# Variants of a minibinder against a Pseudoalteromonas carrier domain

Our target comes from a Pseudoalteromonas carrier domain-containing protein: MEAQKVNYFSEINELLCNIKNDPNLAGQVTEQSNFIEDFGIDSLDIVDFMLELESQFDIEVDFDTFDFDNLTSAKRLVEYIRSHSATEA

Our starting binder has 89 residues: SPYLEAKFLGRPVRLRARGIDFTGTIEFEDGMLITPLEAEFDGRSIPYITFIPPSRLNRMTEADVDDFIDRFADKVAAALELKARRRAQ

The two are predicted to dock like this:
């Protein structure tokens, strides 16, 4: 696992804690995490999640291109975030 | 919930929230209520999927399901307006 991915997972974990209003979730996100099955994210939570991703990572999340499979694997979510942030490289 | 599945399977959804129209049809997958919705916003038809996990659905009445879908539509409508407002700036 690369050090850059650890930073993304920590930031995603913070978003999760805020969305669920549950600080006990801190430190629980791994690259294999499924946010729906492991943390009980429902469709109301996903709307908040998309907005928080935009704010936290300074990206635009388009509802019609955001694949919900991005929420079944934290690794895929990081790949999504990185691909939408990479325009500065 | 076999009762809610019998009640809701195949039911059309037509909602309006904050001036945005949502349409779809209620489906089920492995006991999870799933409703693919199309939101008509900014000249586009934007797909989004509502879902209620079986563990939560088993604790819900018919009215609870209707309320969840209504609240989802309102939340999506508010998010779409916020994103449009951000782009205008």

The site combines a hydrophobic patch, including target L44, V47, M50, L51 and F63, with the acidic residues D42, D48, E54, E60, D62 and D64. The binder meets it mainly with its fourth strand and third helix. All the structures and outcomes here come from computation, not experiment. Each mutant is built on the running best, initially the starting design, and compared with it.

1. R56->N + K75->L on the target: a predicted wash, so we keep the starting design. In helix 2, N56 replaces a salt bridge to target D42 with hydrogen bonds to D42 and the G40 backbone. In helix 3, L75 still touches target V47 but loses L44 and the salt bridge to D48. New contacts elsewhere, including a backbone hydrogen bond between binder F51 and target S43, may offset the losses.

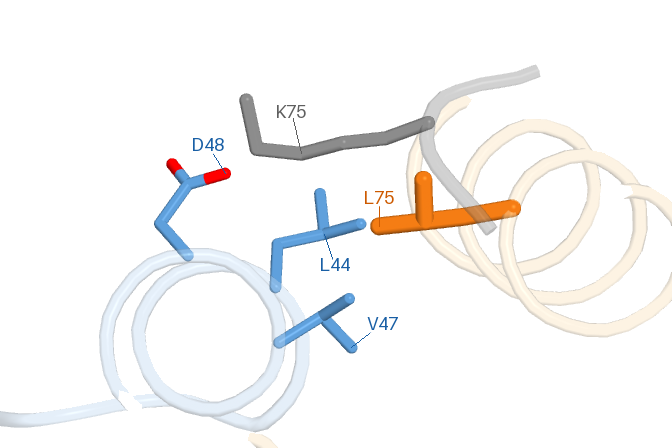
K75->L beside target L44, V47 and D48, with the old side chain gray, the new one orange and target residues blue. Only one of the repeated predictions is pictured each time, with dashes for its possible hydrogen bonds; the text follows the consensus of the predictions, so the two can differ.

2. Relative to the running best, R44->P is predicted to bind about the same, and we leave it behind. The strand 4 arginine forms salt bridges with target D62 and D64, while proline makes no lasting contact. Those charge pairs apparently contribute little, as is common where water competes for them.

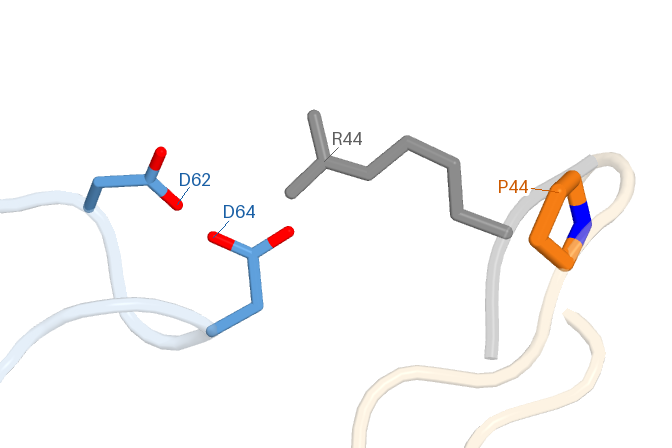
R44->P with target D62 and D64.

3. With R56->L + F72->R, the binder is predicted to bind far less readily. Binder R56 pairs with target D42, and F72 in helix 3 rests against target S43 and L44. The mutant cannot be placed reliably, so its contacts are unknown. Putting a charge where an aromatic ring sits may be costly, but we cannot separate the two mutations.

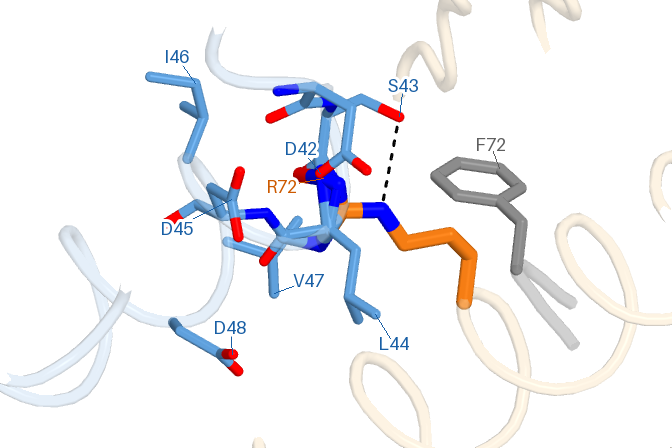
F72->R with the target stretch from D42 to D48.

4. F51->V + R86->M + R87->K on the target: a predicted impairment. Binder F51, on strand 4, nestles among target I36, D42, S43 and I46, while R86 and R87 in helix 3 pair with target E54 and E60. No dependable complex emerges. Valine may underfill the ring's space, and methionine cannot form a salt bridge, but any of these mutations could contribute.

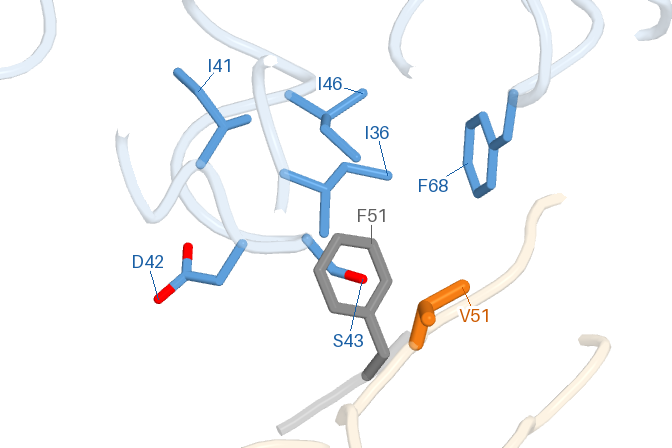
F51->V among target I36, D42, S43, I46 and F68.

5. Relative to the running best, I49->T + R56->K + K75->R is expected to bind about the same, and is not kept. Binder K56 retains the salt bridge to target D42, and R75 retains the one to target D48 while lying against L44 and V47. Binder position 49 only grazes target S43 either way. Lysine and arginine seem able to do the same jobs here.

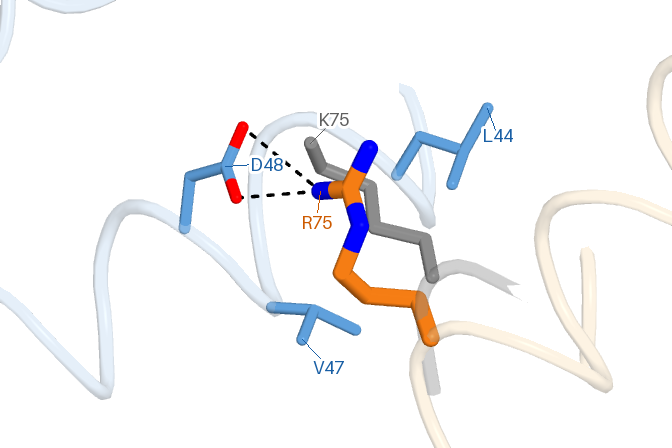
K75->R beside target L44, V47 and D48.

6. With I46->P + F51->Y + K83->N, the binder is expected to bind far less readily. Beforehand, binder I46 touches target F63 and D64, and binder K83 reaches target E54, V61 and nearby hydrophobic residues. The mutant's placement is uncertain. Proline could disturb strand 4, tyrosine's hydroxyl could crowd the space around binder position 51, and asparagine lacks lysine's reach and charge.

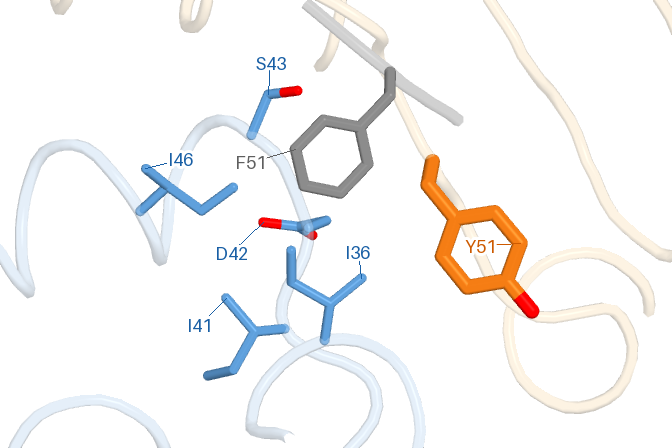
F51->Y among target I36, I41, D42, S43 and I46.

7. R56->K + A63->S on the target: a computed wash, and the starting design stays. Lysine preserves the salt bridge to target D42, and binder position 63, in helix 3, has no persistent contact before or after. That fits an interface whose chemistry has hardly changed.

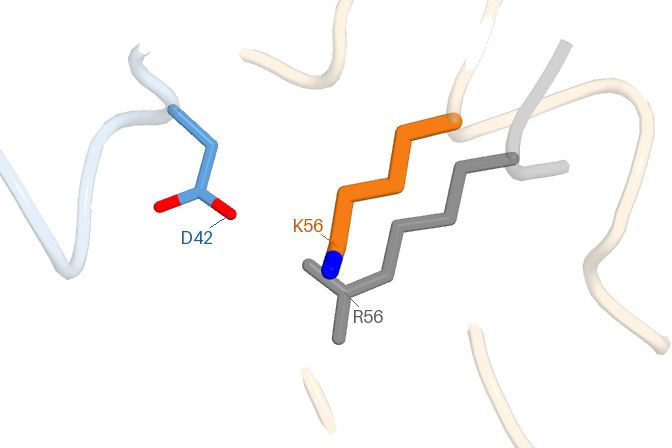
R56->K beside target D42.

8. Relative to the running best, Y48->V is predicted to bind far better, and we carry it forward. The strand 4 tyrosine has no stable contact, whereas valine settles against target F63. Binder V76 now also meets F63, and binder R87 gains a salt bridge to target D62, although binder K83 leaves F63 and R44 leaves D62. The smaller, strand-favoring side chain plausibly lets strand and helix close around the target's ring.

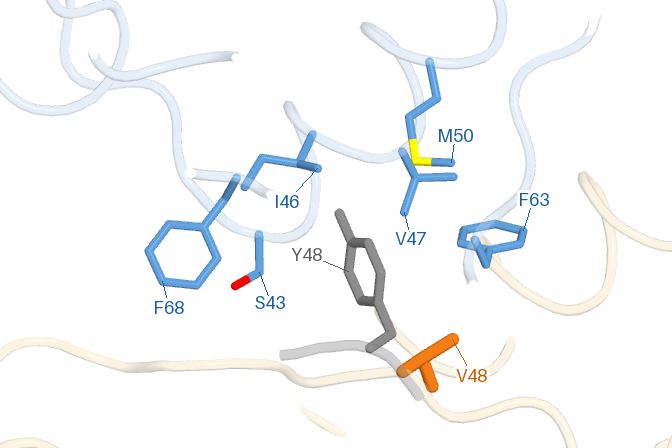
Y48->V with target I46, V47, M50, F63 and F68.

9. With F72->L + R86->L + R87->E, predicted binding falls sharply, and there is no trustworthy arrangement to inspect. The mutations remove the ring against target S43 and L44, along with the arginines that pair with target E54, E60 and D62. Glutamate may be repelled by those acids, though its share of the loss is unknown.

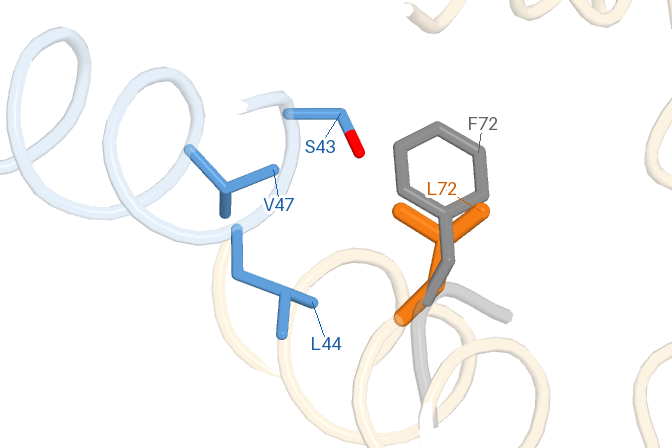
F72->L beside target S43, L44 and V47.

10. A79->K on the target: a predicted impairment. This helix 3 alanine touches target L51 and F63. Lysine keeps both and adds target M50, a salt bridge to E54 and a hydrogen bond to the V61 backbone. Fitting a charged side chain into a hydrophobic patch may cost more than these extra contacts return. Binder F72 also loses target L44, and binder K83 loses target L51.

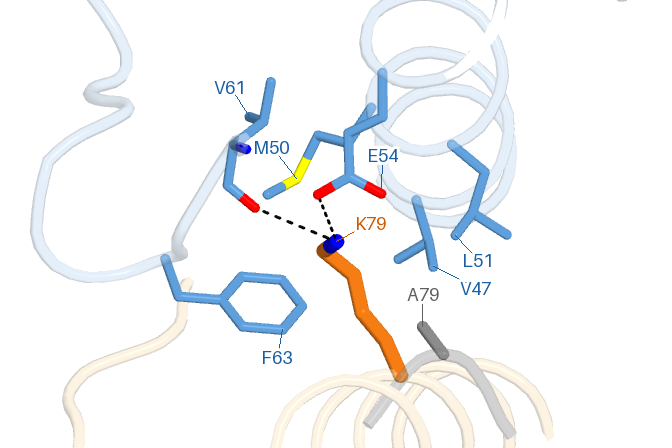
A79->K among target M50, L51, E54, V61 and F63.

11. Relative to the running best, D21->N + R44->P + T50->A is modelled as binding about the same, and is set aside. Binder positions 21 and 44 make no sustained contact before or after. On strand 4, A50 gives up threonine's hydrogen bond to target S43, while binder F51 gains a backbone bond to that serine, which may compensate.

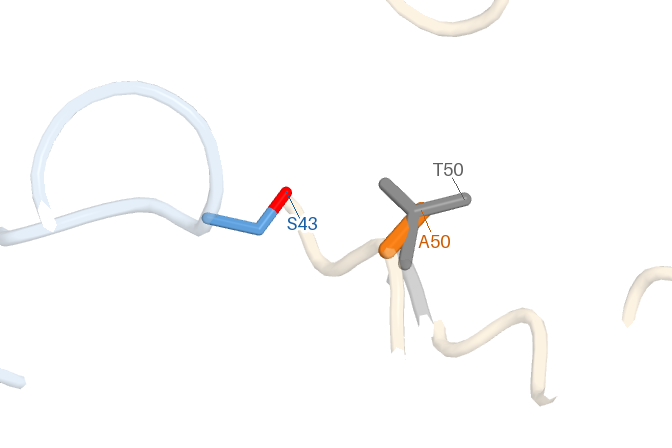
T50->A beside target S43.

12. With I34->L + I49->T, the binder is predicted to bind more readily, and both mutations join V48 in the running best. Position 34, on strand 3, has no steady hold on the target with either side chain, and position 49 still just brushes target S43. Binder F68 gains contact with target D42, but the contacts do not really explain the improvement.

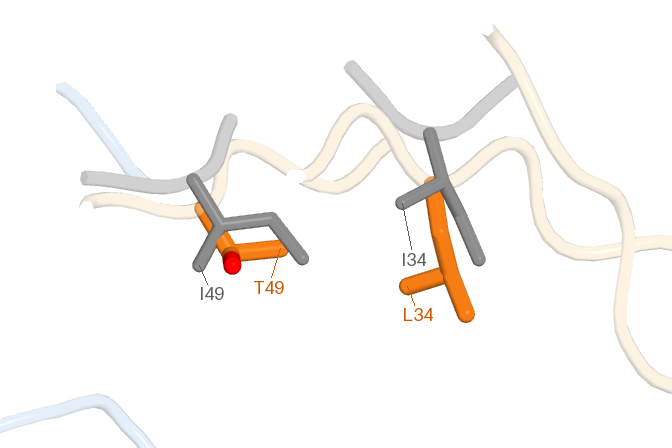
I49->T and I34->L, with no target residue near enough to draw.

13. K75->T on the target: a computed impairment. Threonine stays against target L44 and V47 but loses the salt bridge to D48. That may not be the whole story, because leucine loses it too in mutant 1, in a different setting, without a net penalty. Threonine's short, branched side chain may also suit helix 3 poorly.

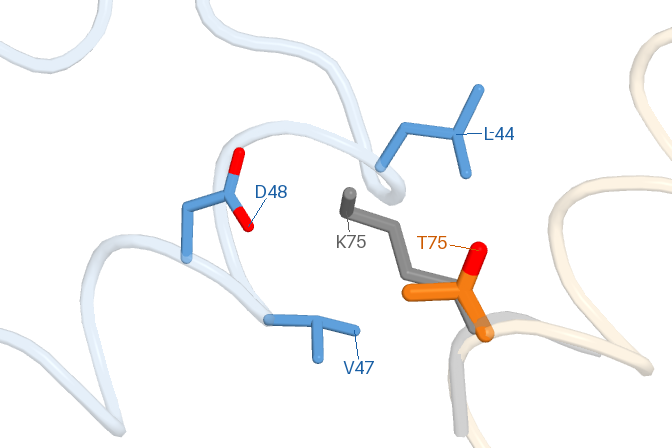
K75->T beside target L44, V47 and D48.

14. Relative to the running best, R56->K + V76->A + A79->L is predicted to bind better, and all three are carried forward. Binder L79 keeps target L51 and F63 and extends to V47 and M50. Binder A76 still touches target F63, and K56 still pairs with target D42. Leucine plausibly fills the patch without the charge that lysine brings in mutant 10, perhaps with A76 making room, but no mutant isolates its effect.

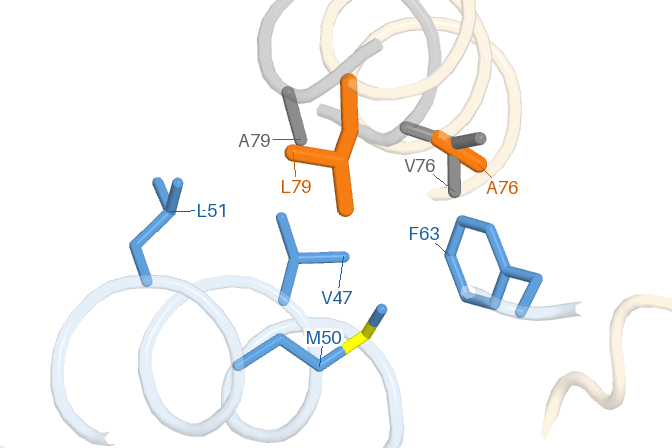
A79->L and V76->A with target V47, M50, L51 and F63.

15. With M32->R + K56->R, the binder is expected to bind less readily. On strand 3, methionine lies against target I36 and F68, and arginine trades that for a salt bridge to target E37. Binder R56 pairs with target D42 and D45 but approaches the target's positive K20. Since lysine and arginine look interchangeable at 56 in mutants 5 and 7, the lost hydrophobic contact is a reasonable suspect, though an unproven one.

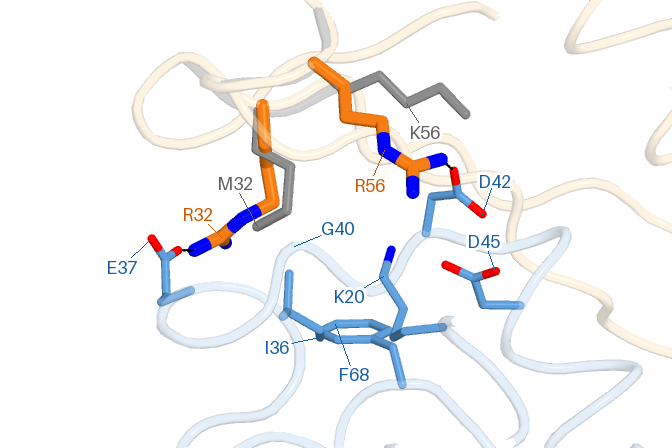
K56->R and M32->R with target K20, I36, E37, D42, D45 and F68.

16. T49->W + F51->H + P53->L on the target: a predicted impairment, and a large one. In the running best, T49 hydrogen-bonds to target D67, F51 sits among target I36, I46 and F68, and the loop residue P53 covers target G40 through D42. The mutant finds no convincing placement. Added bulk on both sides of a more polar ring may spoil this close fit.

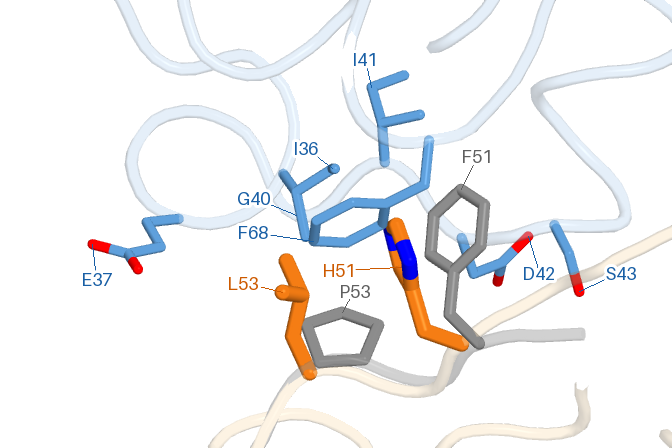
F51->H and P53->L, laid onto the earlier design's pose, near target I36, G40, I41, D42, S43 and F68.

17. Relative to the running best, K83->G is predicted to bind far worse. From helix 3, lysine forms salt bridges with target E54 and D62 and a hydrogen bond to the V61 backbone. Glycine keeps none of these. This suggests that the lysine is an anchor, although glycine may also loosen the helix.

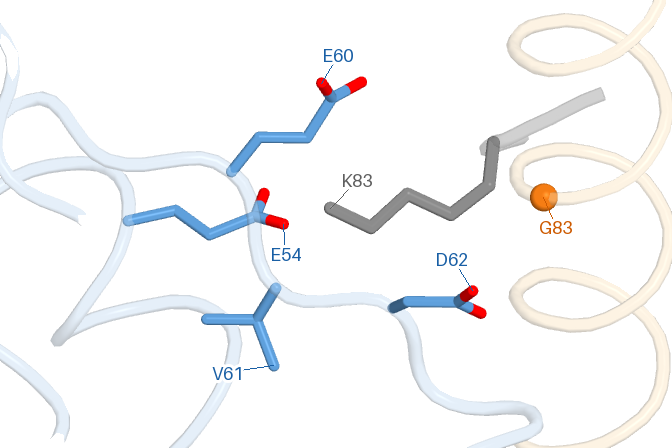
K83->G with target E54, E60, V61 and D62.

18. With K83->W, the binder is modelled as binding far less readily. Tryptophan still leans on target D62, but the salt bridges and the hydrogen bond to target V61 disappear. Taken with glycine, this suggests that bulk cannot replace a positive group held among these acids.

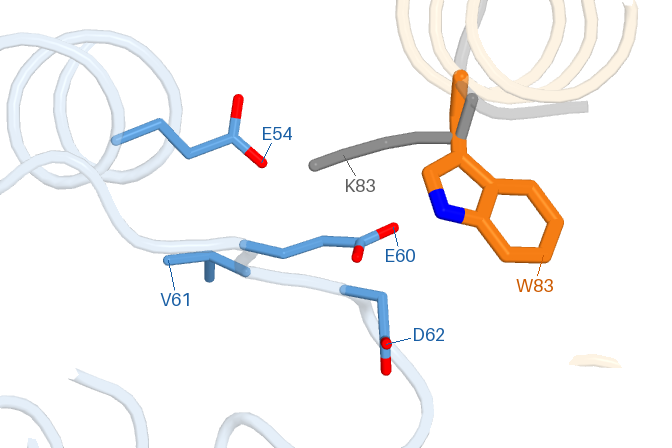
K83->W with target E54, E60, V61 and D62.

19. F51->S + K75->Y on the target: a severe predicted impairment. The binder adopts a different pose. Its S51 hydrogen-bonds to target D69, while Y75 leaves target L44, V47 and D48 for the area around I36, D42 and I46, previously occupied by binder F51. Losing that ring may release the original arrangement, though either mutation could drive the shift.

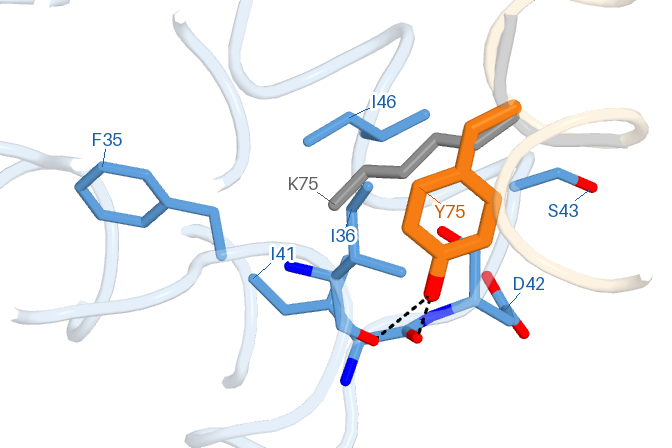
K75->Y, with the old binder laid onto the new pose, near target F35, I36, I41, D42, S43 and I46.

The best design overall is mutant 14: SPYLEAKFLGRPVRLRARGIDFTGTIEFEDGMLLTPLEAEFDGRSIPVTTFIPPSKLNRMTEADVDDFIDRFADKAAALLELKARRRAQ

It carries I34->L + Y48->V + I49->T + R56->K + V76->A + A79->L. Its interface is modelled with confidence, and it is predicted to bind far better than the start.

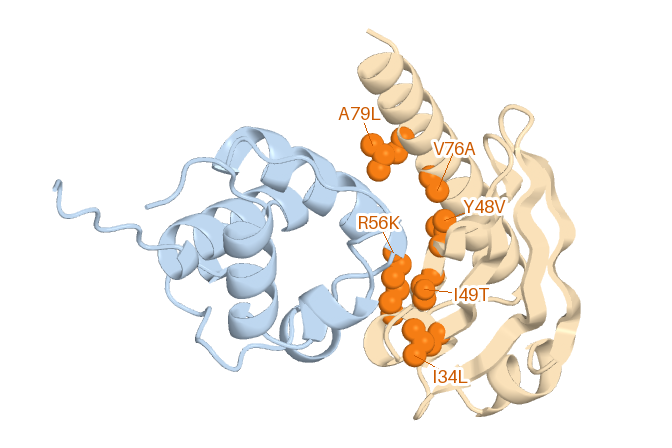
The final complex, with the target pale blue, the binder pale orange and side chains that differ from the start as orange spheres.

So what does this target want? The predictions favor a closely fitted hydrophobic center. On the binder, that means compact valine at 48 against target F63, with A76, L79 and L80 covering the same patch. They favor phenylalanine at 51, beside target I36 and I46, and at 72, beside target S43. Every mutant replacing either ring fares worse, though always with other mutations present. In the final model, binder M32 and L34 also meet target F68, and binder T49 hydrogen-bonds to target D67.

Around that center, the predictions favor long, positive side chains facing the target's acids. The clearest case is binder K83, between target E54 and D62. Lysine or arginine appears to suit binder positions 56 and 75, and R86 and R87 make further salt bridges, while R44 seems dispensable. The predictions argue against tyrosine at binder position 48, lysine at 79, threonine at 75 and removing the charge at 83. An added salt bridge appears to be a poor trade when it puts charge where the target offers a hydrophobic surface.